# Tuning a nanobody against a Chloroflexota carrier domain-containing protein

The target is a carrier domain-containing protein from Chloroflexota.

Target sequence: MPSQIDQPLVEEIQALLADAMKVPIEMVTADLTFGDLPQWDSLGHMEILMRLEEKYGVEVNAETIARLVSIPEILQFLKENEHE

Starting nanobody, numbered sequentially rather than by an antibody scheme: EVQLVESGGGLVQPGGSLRLSCAASGVTGIIIVMGWFRQAPGKGREFVATHILTRSGYRTNYADSVKGRFTISRDNAGNSVYLQMNSLRAEDTAVYYCLFVLQDLADPRIMDFYWGQGTQVTVSS

Predicted starting complex, target first:
């Protein structure tokens, strides 16, 4: 589970997912995974990935399509690709 | 069985152009991603360009290193993807692979990944 320090970014990701899937925010729990909702199917997944590209610069490629299937994986990927 | 065949690679001088093609056979689902990736000797496979179907329609992405020089396109039937490579540089030398990702017709939560065998592009004076 993400730490309290990560909570604002988690909430951003939840909002992005909810908007991409066109579902109420309460349906996007922190443990939600690809396929858990009918709206997070393959096309929904591509919509989410394109929005991640637009907002965070995530490259949409074979690795990210396969890996970025949950909020923890998205969070970890974003943290790995930022400078400190 | 889905099979992808790349073609159009070769040897070209810096500043030259090549057009890669990737033809899919045996397609049994909806194609949601058509992409080009490349791998130089001793390096990992890197993203070049994708053409992606989303609920909002088609989107196109390019790696920063190729923007303005490379153009991805597809035929009207949708089973072939192309990469027009202009203003080629030595650093573009690699084996180029196409990727198709298909959504299963019966279960839209199933994605199947198919890679081509690769086509060599060599940019050298």

Every structure and binding outcome here comes from computational prediction rather than measurement.

## Variant 1

Q: What happens to binding when the nanobody carries histidine in place of Ser56 and tyrosine in place of Phe113? Ser56 hydrogen-bonds to target Glu47, and Phe113 rests against target Ile65.

A: Binding probably deteriorates, so the starting sequence remains the working design. No reliable bound arrangement emerges, and either substitution could be responsible.

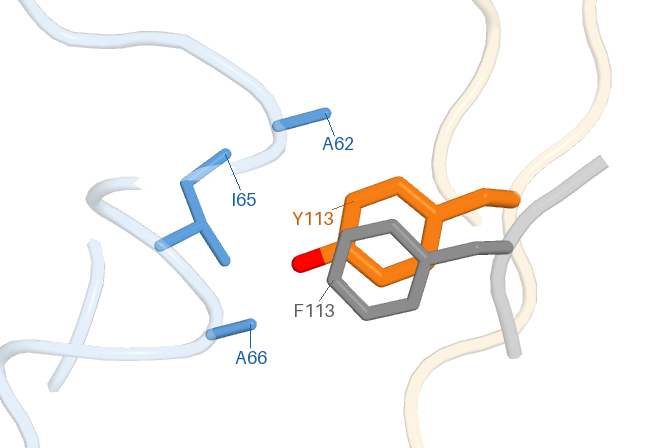
Tyrosine (orange) in place of Phe113 (gray), with target Ala62, Ile65 and Ala66 (blue). In every panel, a dashed line is a polar contact in that particular model; the text follows the consensus of the predictions, so the two can differ.

## Variant 2

Q: Do lysine in place of Arg55 and alanine in place of Ser56 improve complementarity? In the CDR2 loop, Arg55 salt-bridges target Asp41 and contacts target Gln39 and Leu43, while Ser56 bonds to target Glu47.

A: No, predicted binding worsens, and the complex is uncertain. Lysine keeps the charge but offers fewer hydrogen bonds, and alanine lacks a hydroxyl; either loss may matter.

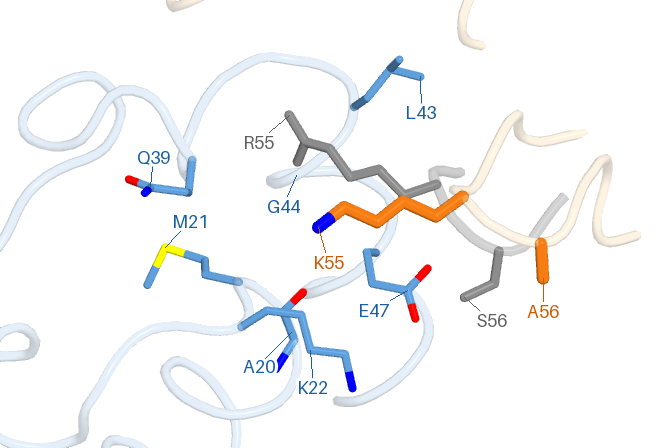
Lysine in place of Arg55 and alanine in place of Ser56, overlaid on the earlier pose near target Gln39, Leu43 and Glu47.

## Variant 3

Q: Would a variant with tryptophan in place of Ser56 and methionine in place of Phe113 be preferred? The outgoing residues contact target Glu47 and Ile65, respectively.

A: Yes, it is predicted to bind better and becomes the working design. Trp56 hydrogen-bonds to the target's Ala20 backbone and lies against its Lys22 and Glu47, while Met113 touches target Ala62 and Ile65. Their wider reach may outweigh two packing contacts lost elsewhere.

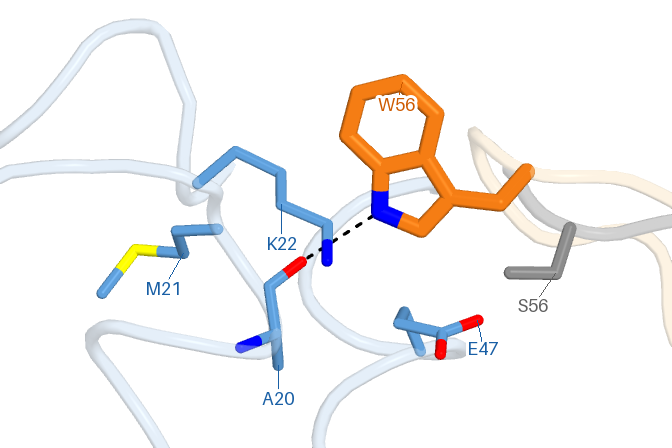
Tryptophan in place of Ser56, with target Ala20, Lys22 and Glu47.

## Variant 4

Q: Do serine in place of Trp56 and tyrosine in place of Met113 weaken binding? Trp56 spans target Ala20, Lys22 and Glu47; Met113 meets target Ala62 and Ile65.

A: Yes, predicted binding falls sharply, with no dependable placement. This is simply the starting sequence with Tyr113, suggesting that tyrosine suits that background poorly.

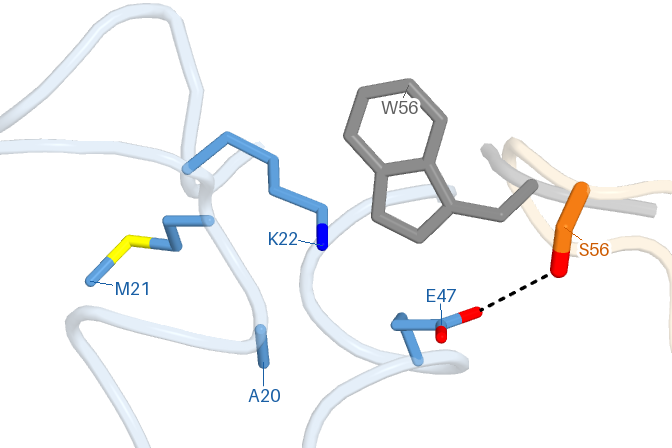
Serine in place of Trp56, with target Ala20, Lys22 and Glu47.

## Variant 5

Q: If we put serine in place of Arg55, do we lose affinity? The arginine pairs with target Asp41 and meets target Leu43 through packing and a backbone hydrogen bond.

A: Yes, predicted affinity falls steeply, and the docking is uncertain. Short, neutral serine probably cannot replace the salt bridge or the packing.

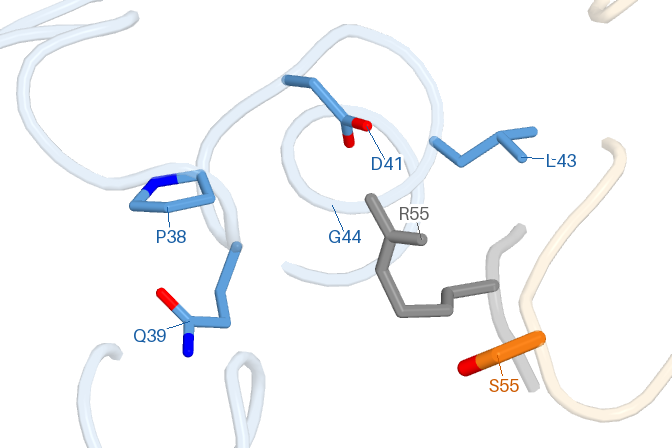
Serine in place of Arg55, overlaid on the earlier pose near target Asp41 and Leu43.

## Variant 6

Q: Would glycine in place of Arg55 and serine in place of Trp56 make the binder better? Together the old residues contact target Asp41, Leu43, Ala20, Lys22 and Glu47.

A: Probably not; it looks far worse. No convincing complex forms, plausibly because CDR2 loses two large contacting side chains.

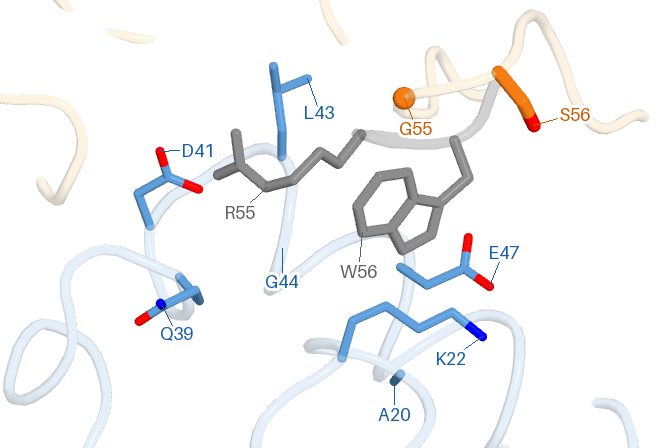
Glycine in place of Arg55 and serine in place of Trp56, overlaid on the earlier pose near target Lys22, Asp41 and Glu47.

## Variant 7

Q: What happens with methionine in place of Gln103 and tyrosine in place of Met113? In CDR3, Gln103 touches target Ser42, and Met113 touches target Ala62 and Ile65.

A: Binding probably improves, and both substitutions join the working design. Each keeps its predecessor's contacts, and Met103 adds target Leu43. That hydrophobic pairing may help, though the two effects are not separated.

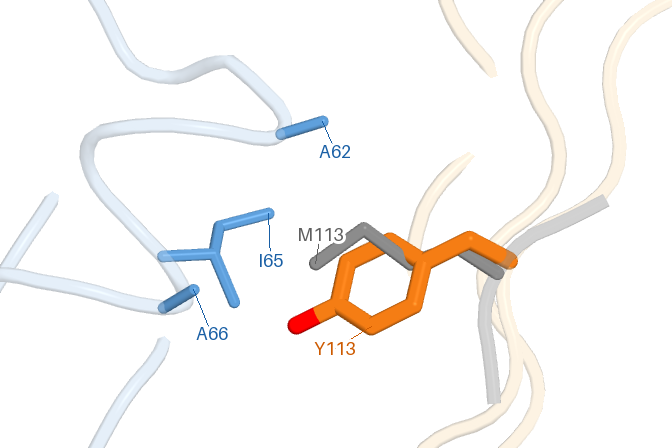
Tyrosine in place of Met113, with target Ala62, Ile65 and Ala66.

## Variant 8

Q: Do histidine in place of Val101 and serine in place of Pro108 improve CDR3's fit? Val101 grazes target Ile65; Pro108 lies against target Asp41 and bonds through its backbone to target Ser42.

A: No, predicted binding worsens greatly, although Ser108 adds a hydrogen bond to target Asp41. His101 meets target Ala62 and Ile65 while binder Tyr113 loses the latter, hinting at crowding.

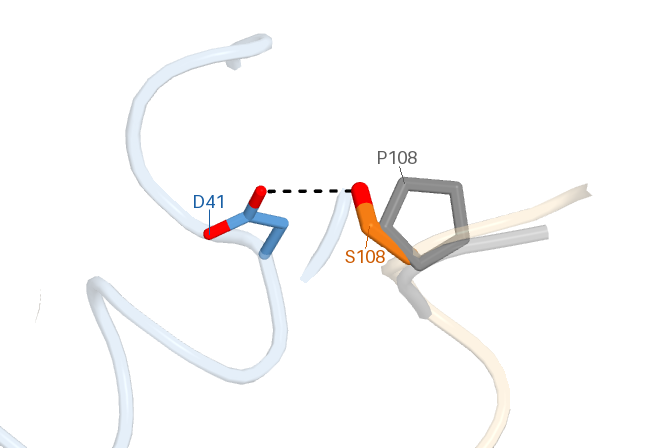
Serine in place of Pro108, with target Asp41.

## Variant 9

Q: Would serine in place of Arg55 and glutamine in place of Met103 be preferred? Both old residues touch target Leu43, with Arg55 also reaching target Asp41 and Met103 target Ser42.

A: No, the working design is predicted to bind far better. The variant cannot be placed reliably, echoing the result for Ser55 alone.

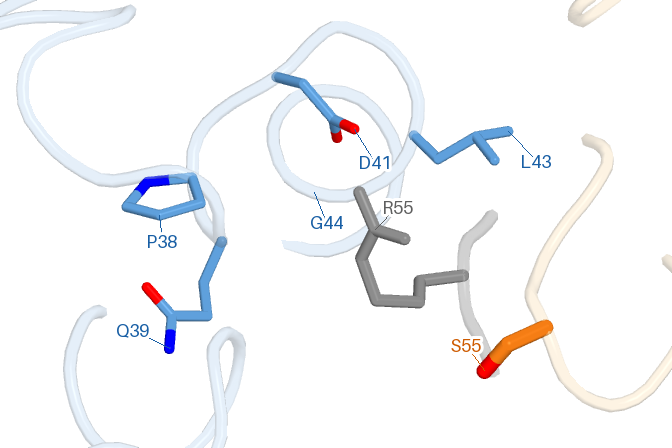
Serine in place of Arg55, overlaid on the earlier pose near target Asp41 and Leu43.

## Variant 10

Q: Does proline in place of Ile110, a CDR3 residue that only brushes target Ser42, weaken binding?

A: Yes, the predicted loss is large. Pro110 reaches target Ile65, but binder Phe37, Phe47 and Ile52 lose target Asn61, Glu59 and Val60, respectively. Proline's restricted backbone may reshape the loop and shift the nanobody.

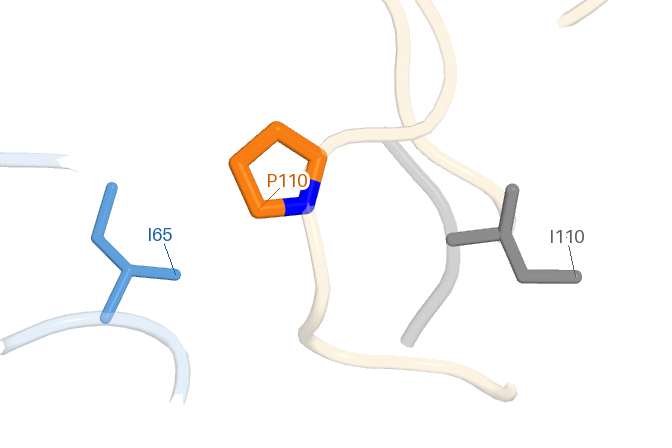
Proline in place of Ile110 near target Ile65, with the old binder overlaid on the new pose.

## Variant 11

Q: If we put threonine in place of Met103, which lies against target Ser42 and Leu43, do we lose affinity?

A: Yes, expected affinity drops sharply, leaving no trustworthy complex. Threonine is short and branched, and probably lacks the reach of methionine or glutamine.

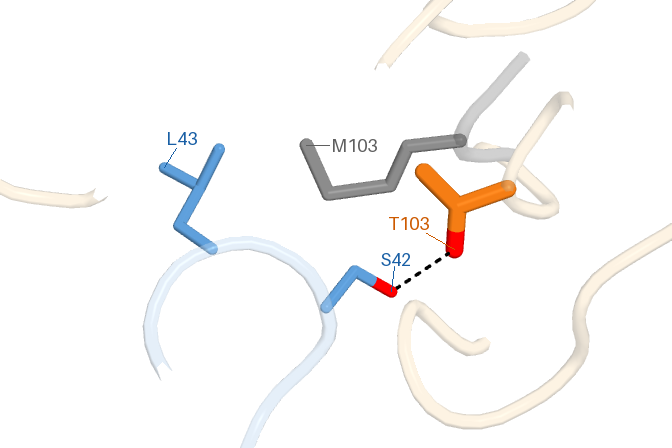
Threonine in place of Met103, with target Ser42 and Leu43.

## Variant 12

Q: Would glycine in place of Arg55 and lysine in place of Arg59 make the binder better? Arg55 engages target Asp41 and Leu43. Arg59 salt-bridges the target's Glu47 and Glu54, touches its Met50 and sits near its like-charged Arg51.

A: Probably not; it looks far worse, with an unresolved binding mode. Losing Arg55 could suffice, so the lysine's effect is unknown.

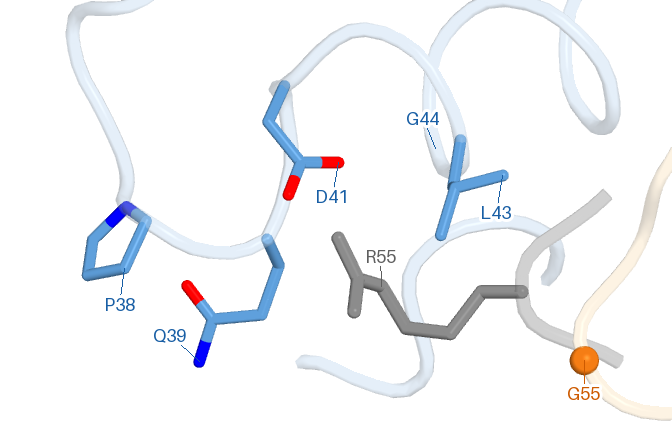
Glycine in place of Arg55, overlaid on the earlier pose near target Asp41 and Leu43.

## Variant 13

Q: What happens with asparagine in place of Trp56 and methionine in place of Tyr113? Trp56 contacts target Ala20, Lys22 and Glu47; Tyr113 covers target Ala62 and Ile65.

A: Binding probably stays level, and the working design is retained. Asn56 hydrogen-bonds to target Glu47 and Met113 preserves the packing, perhaps offsetting the lost tryptophan contacts and two hydrogen bonds lost elsewhere.

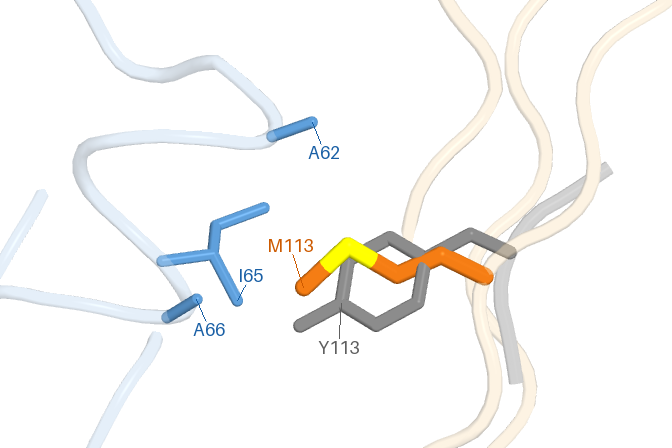
Methionine in place of Tyr113, with target Ala62, Ile65 and Ala66.

## Variant 14

Q: Do methionine in place of Thr54 and threonine in place of Arg55 improve complementarity? Thr54 touches target Met46 and hydrogen-bonds to target Glu47; Arg55 engages target Asp41 and Leu43.

A: No, modelled binding is much worse and the placement doubtful. Removing a hydroxyl from one position and a charge from the next probably costs polar contacts.

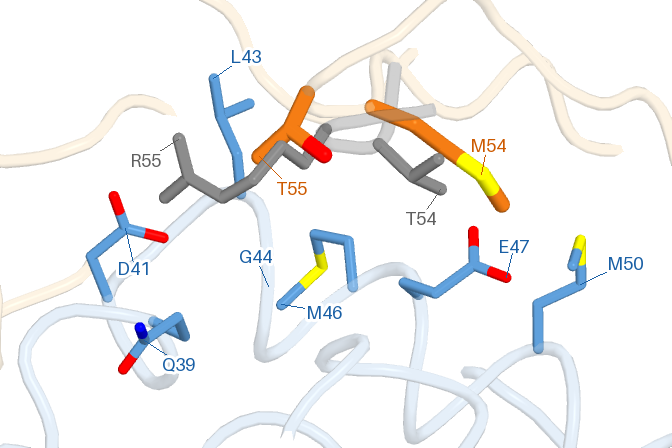
Methionine in place of Thr54 and threonine in place of Arg55, with target Asp41, Met46 and Glu47.

## Variant 15

Q: Would aspartate in place of Trp56, which contacts target Ala20, Lys22 and Glu47, be preferred?

A: No, the working design is predicted to bind far better. Asp56 sits close to target Glu47, and binder Arg55 loses its backbone bond to target Leu43. Since small, neutral residues can bond to that glutamate, charge repulsion is the likely problem.

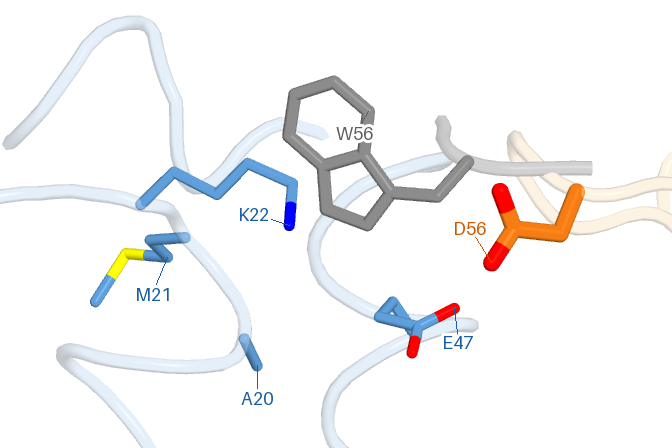
Aspartate in place of Trp56, with target Ala20, Lys22 and Glu47.

## Variant 16

Q: Do threonine in place of Val33 and serine in place of Ile52 weaken binding? Val33 in CDR1 skims target Met46 and Ile65; Ile52 in CDR2 nestles against target Met46, Met50 and Val60.

A: Yes, computed binding weakens greatly, with no clear docking. Polar hydroxyls probably suit this hydrophobic patch poorly.

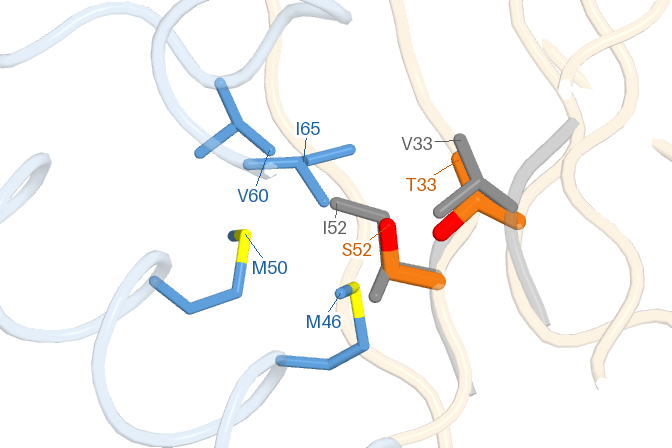
Threonine in place of Val33 and serine in place of Ile52, overlaid on the earlier pose near target Met46, Met50, Val60 and Ile65.

## Variant 17

Q: If we put histidine in place of Pro108, which touches target Asp41 and bonds through its backbone to target Ser42, do we lose affinity?

A: No, predicted affinity rises, and His108 joins the working design. It keeps the same interactions, while binder Ile52 loses target Met50, so the contacts do not explain the gain.

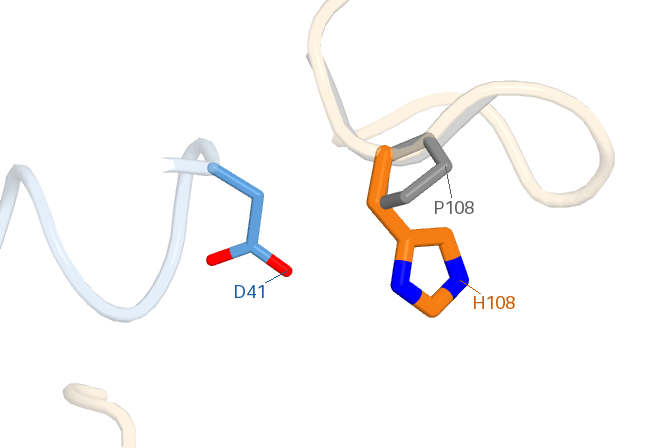
Histidine in place of Pro108, with target Asp41.

## Variant 18

Q: Would threonine in place of Arg59 and phenylalanine in place of Tyr113 make the binder better? Arg59 salt-bridges target Glu47 and touches target Met50; Tyr113 covers target Ala62 and Ile65.

A: Probably not; it looks far worse. Both positions keep their packing, but the salt bridge disappears, and binder Asn61 trades its hydrogen bond to target Glu53 for contact with target Met50. These polar losses may explain the drop.

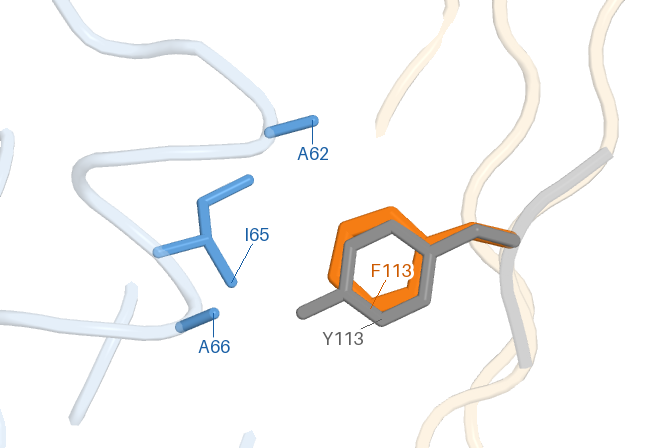
Phenylalanine in place of Tyr113, with target Ala62, Ile65 and Ala66.

## Variant 19

Q: What happens with phenylalanine in place of both Ile32 and Thr54? Each touches target Met46, and Thr54 hydrogen-bonds to target Glu47.

A: Binding probably deteriorates severely, and no credible complex emerges. The rings may be too bulky, and neither can supply threonine's hydrogen bond.

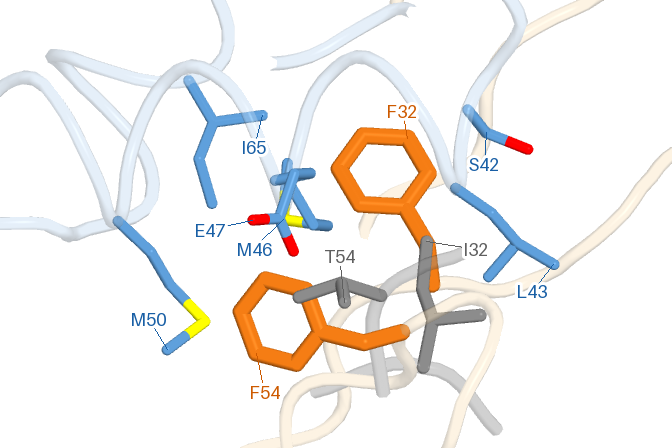
Phenylalanine in place of Ile32 and Thr54, with target Leu43, Met46 and Glu47.

## What this target wants

The best design is variant 17, predicted to bind far better than the start. It carries tryptophan in place of Ser56, methionine in place of Gln103, histidine in place of Pro108 and tyrosine in place of Phe113.

Final sequence: EVQLVESGGGLVQPGGSLRLSCAASGVTGIIIVMGWFRQAPGKGREFVATHILTRWGYRTNYADSVKGRFTISRDNAGNSVYLQMNSLRAEDTAVYYCLFVLMDLADHRIMDYYWGQGTQVTVSS

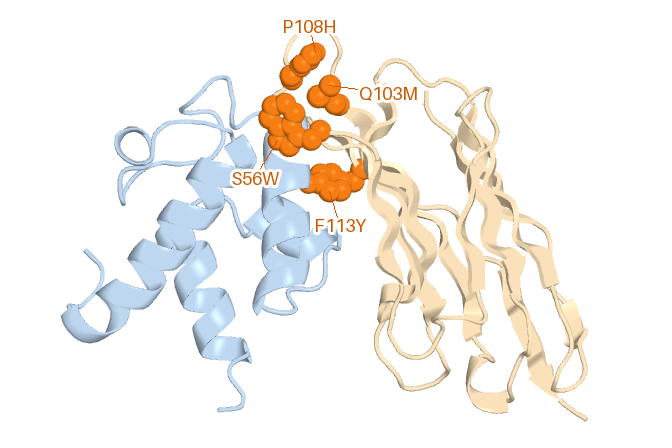
The final complex, with the target pale blue, the binder pale orange and the changed side chains as orange spheres.

The predictions favor a CDR2 that complements the target's acidic residues: Arg55 pairs with target Asp41, while Arg59 and Thr54 engage target Glu47. The evidence is strongest for Arg55, since every variant replacing it fares worse, including one that changes nothing else. Binder position 56 suits tryptophan, though asparagine holds level alongside Met113.

They also favor hydrophobic cover: binder Ile32 and Ile52 on target Met46, a long side chain such as Met103 on target Leu43, and tyrosine or methionine at 113, depending on the surrounding sequence, on target Ala62 and Ile65. Histidine is preferred to proline at binder position 108, whose backbone bonds to target Ser42.

The predictions argue against a negative charge at binder position 56, a short branched residue at 103 and proline at 110. Paired substitutions also caution against polar residues at 33 and 52, bulky rings at 32 and 54, and His101 combined with Ser108.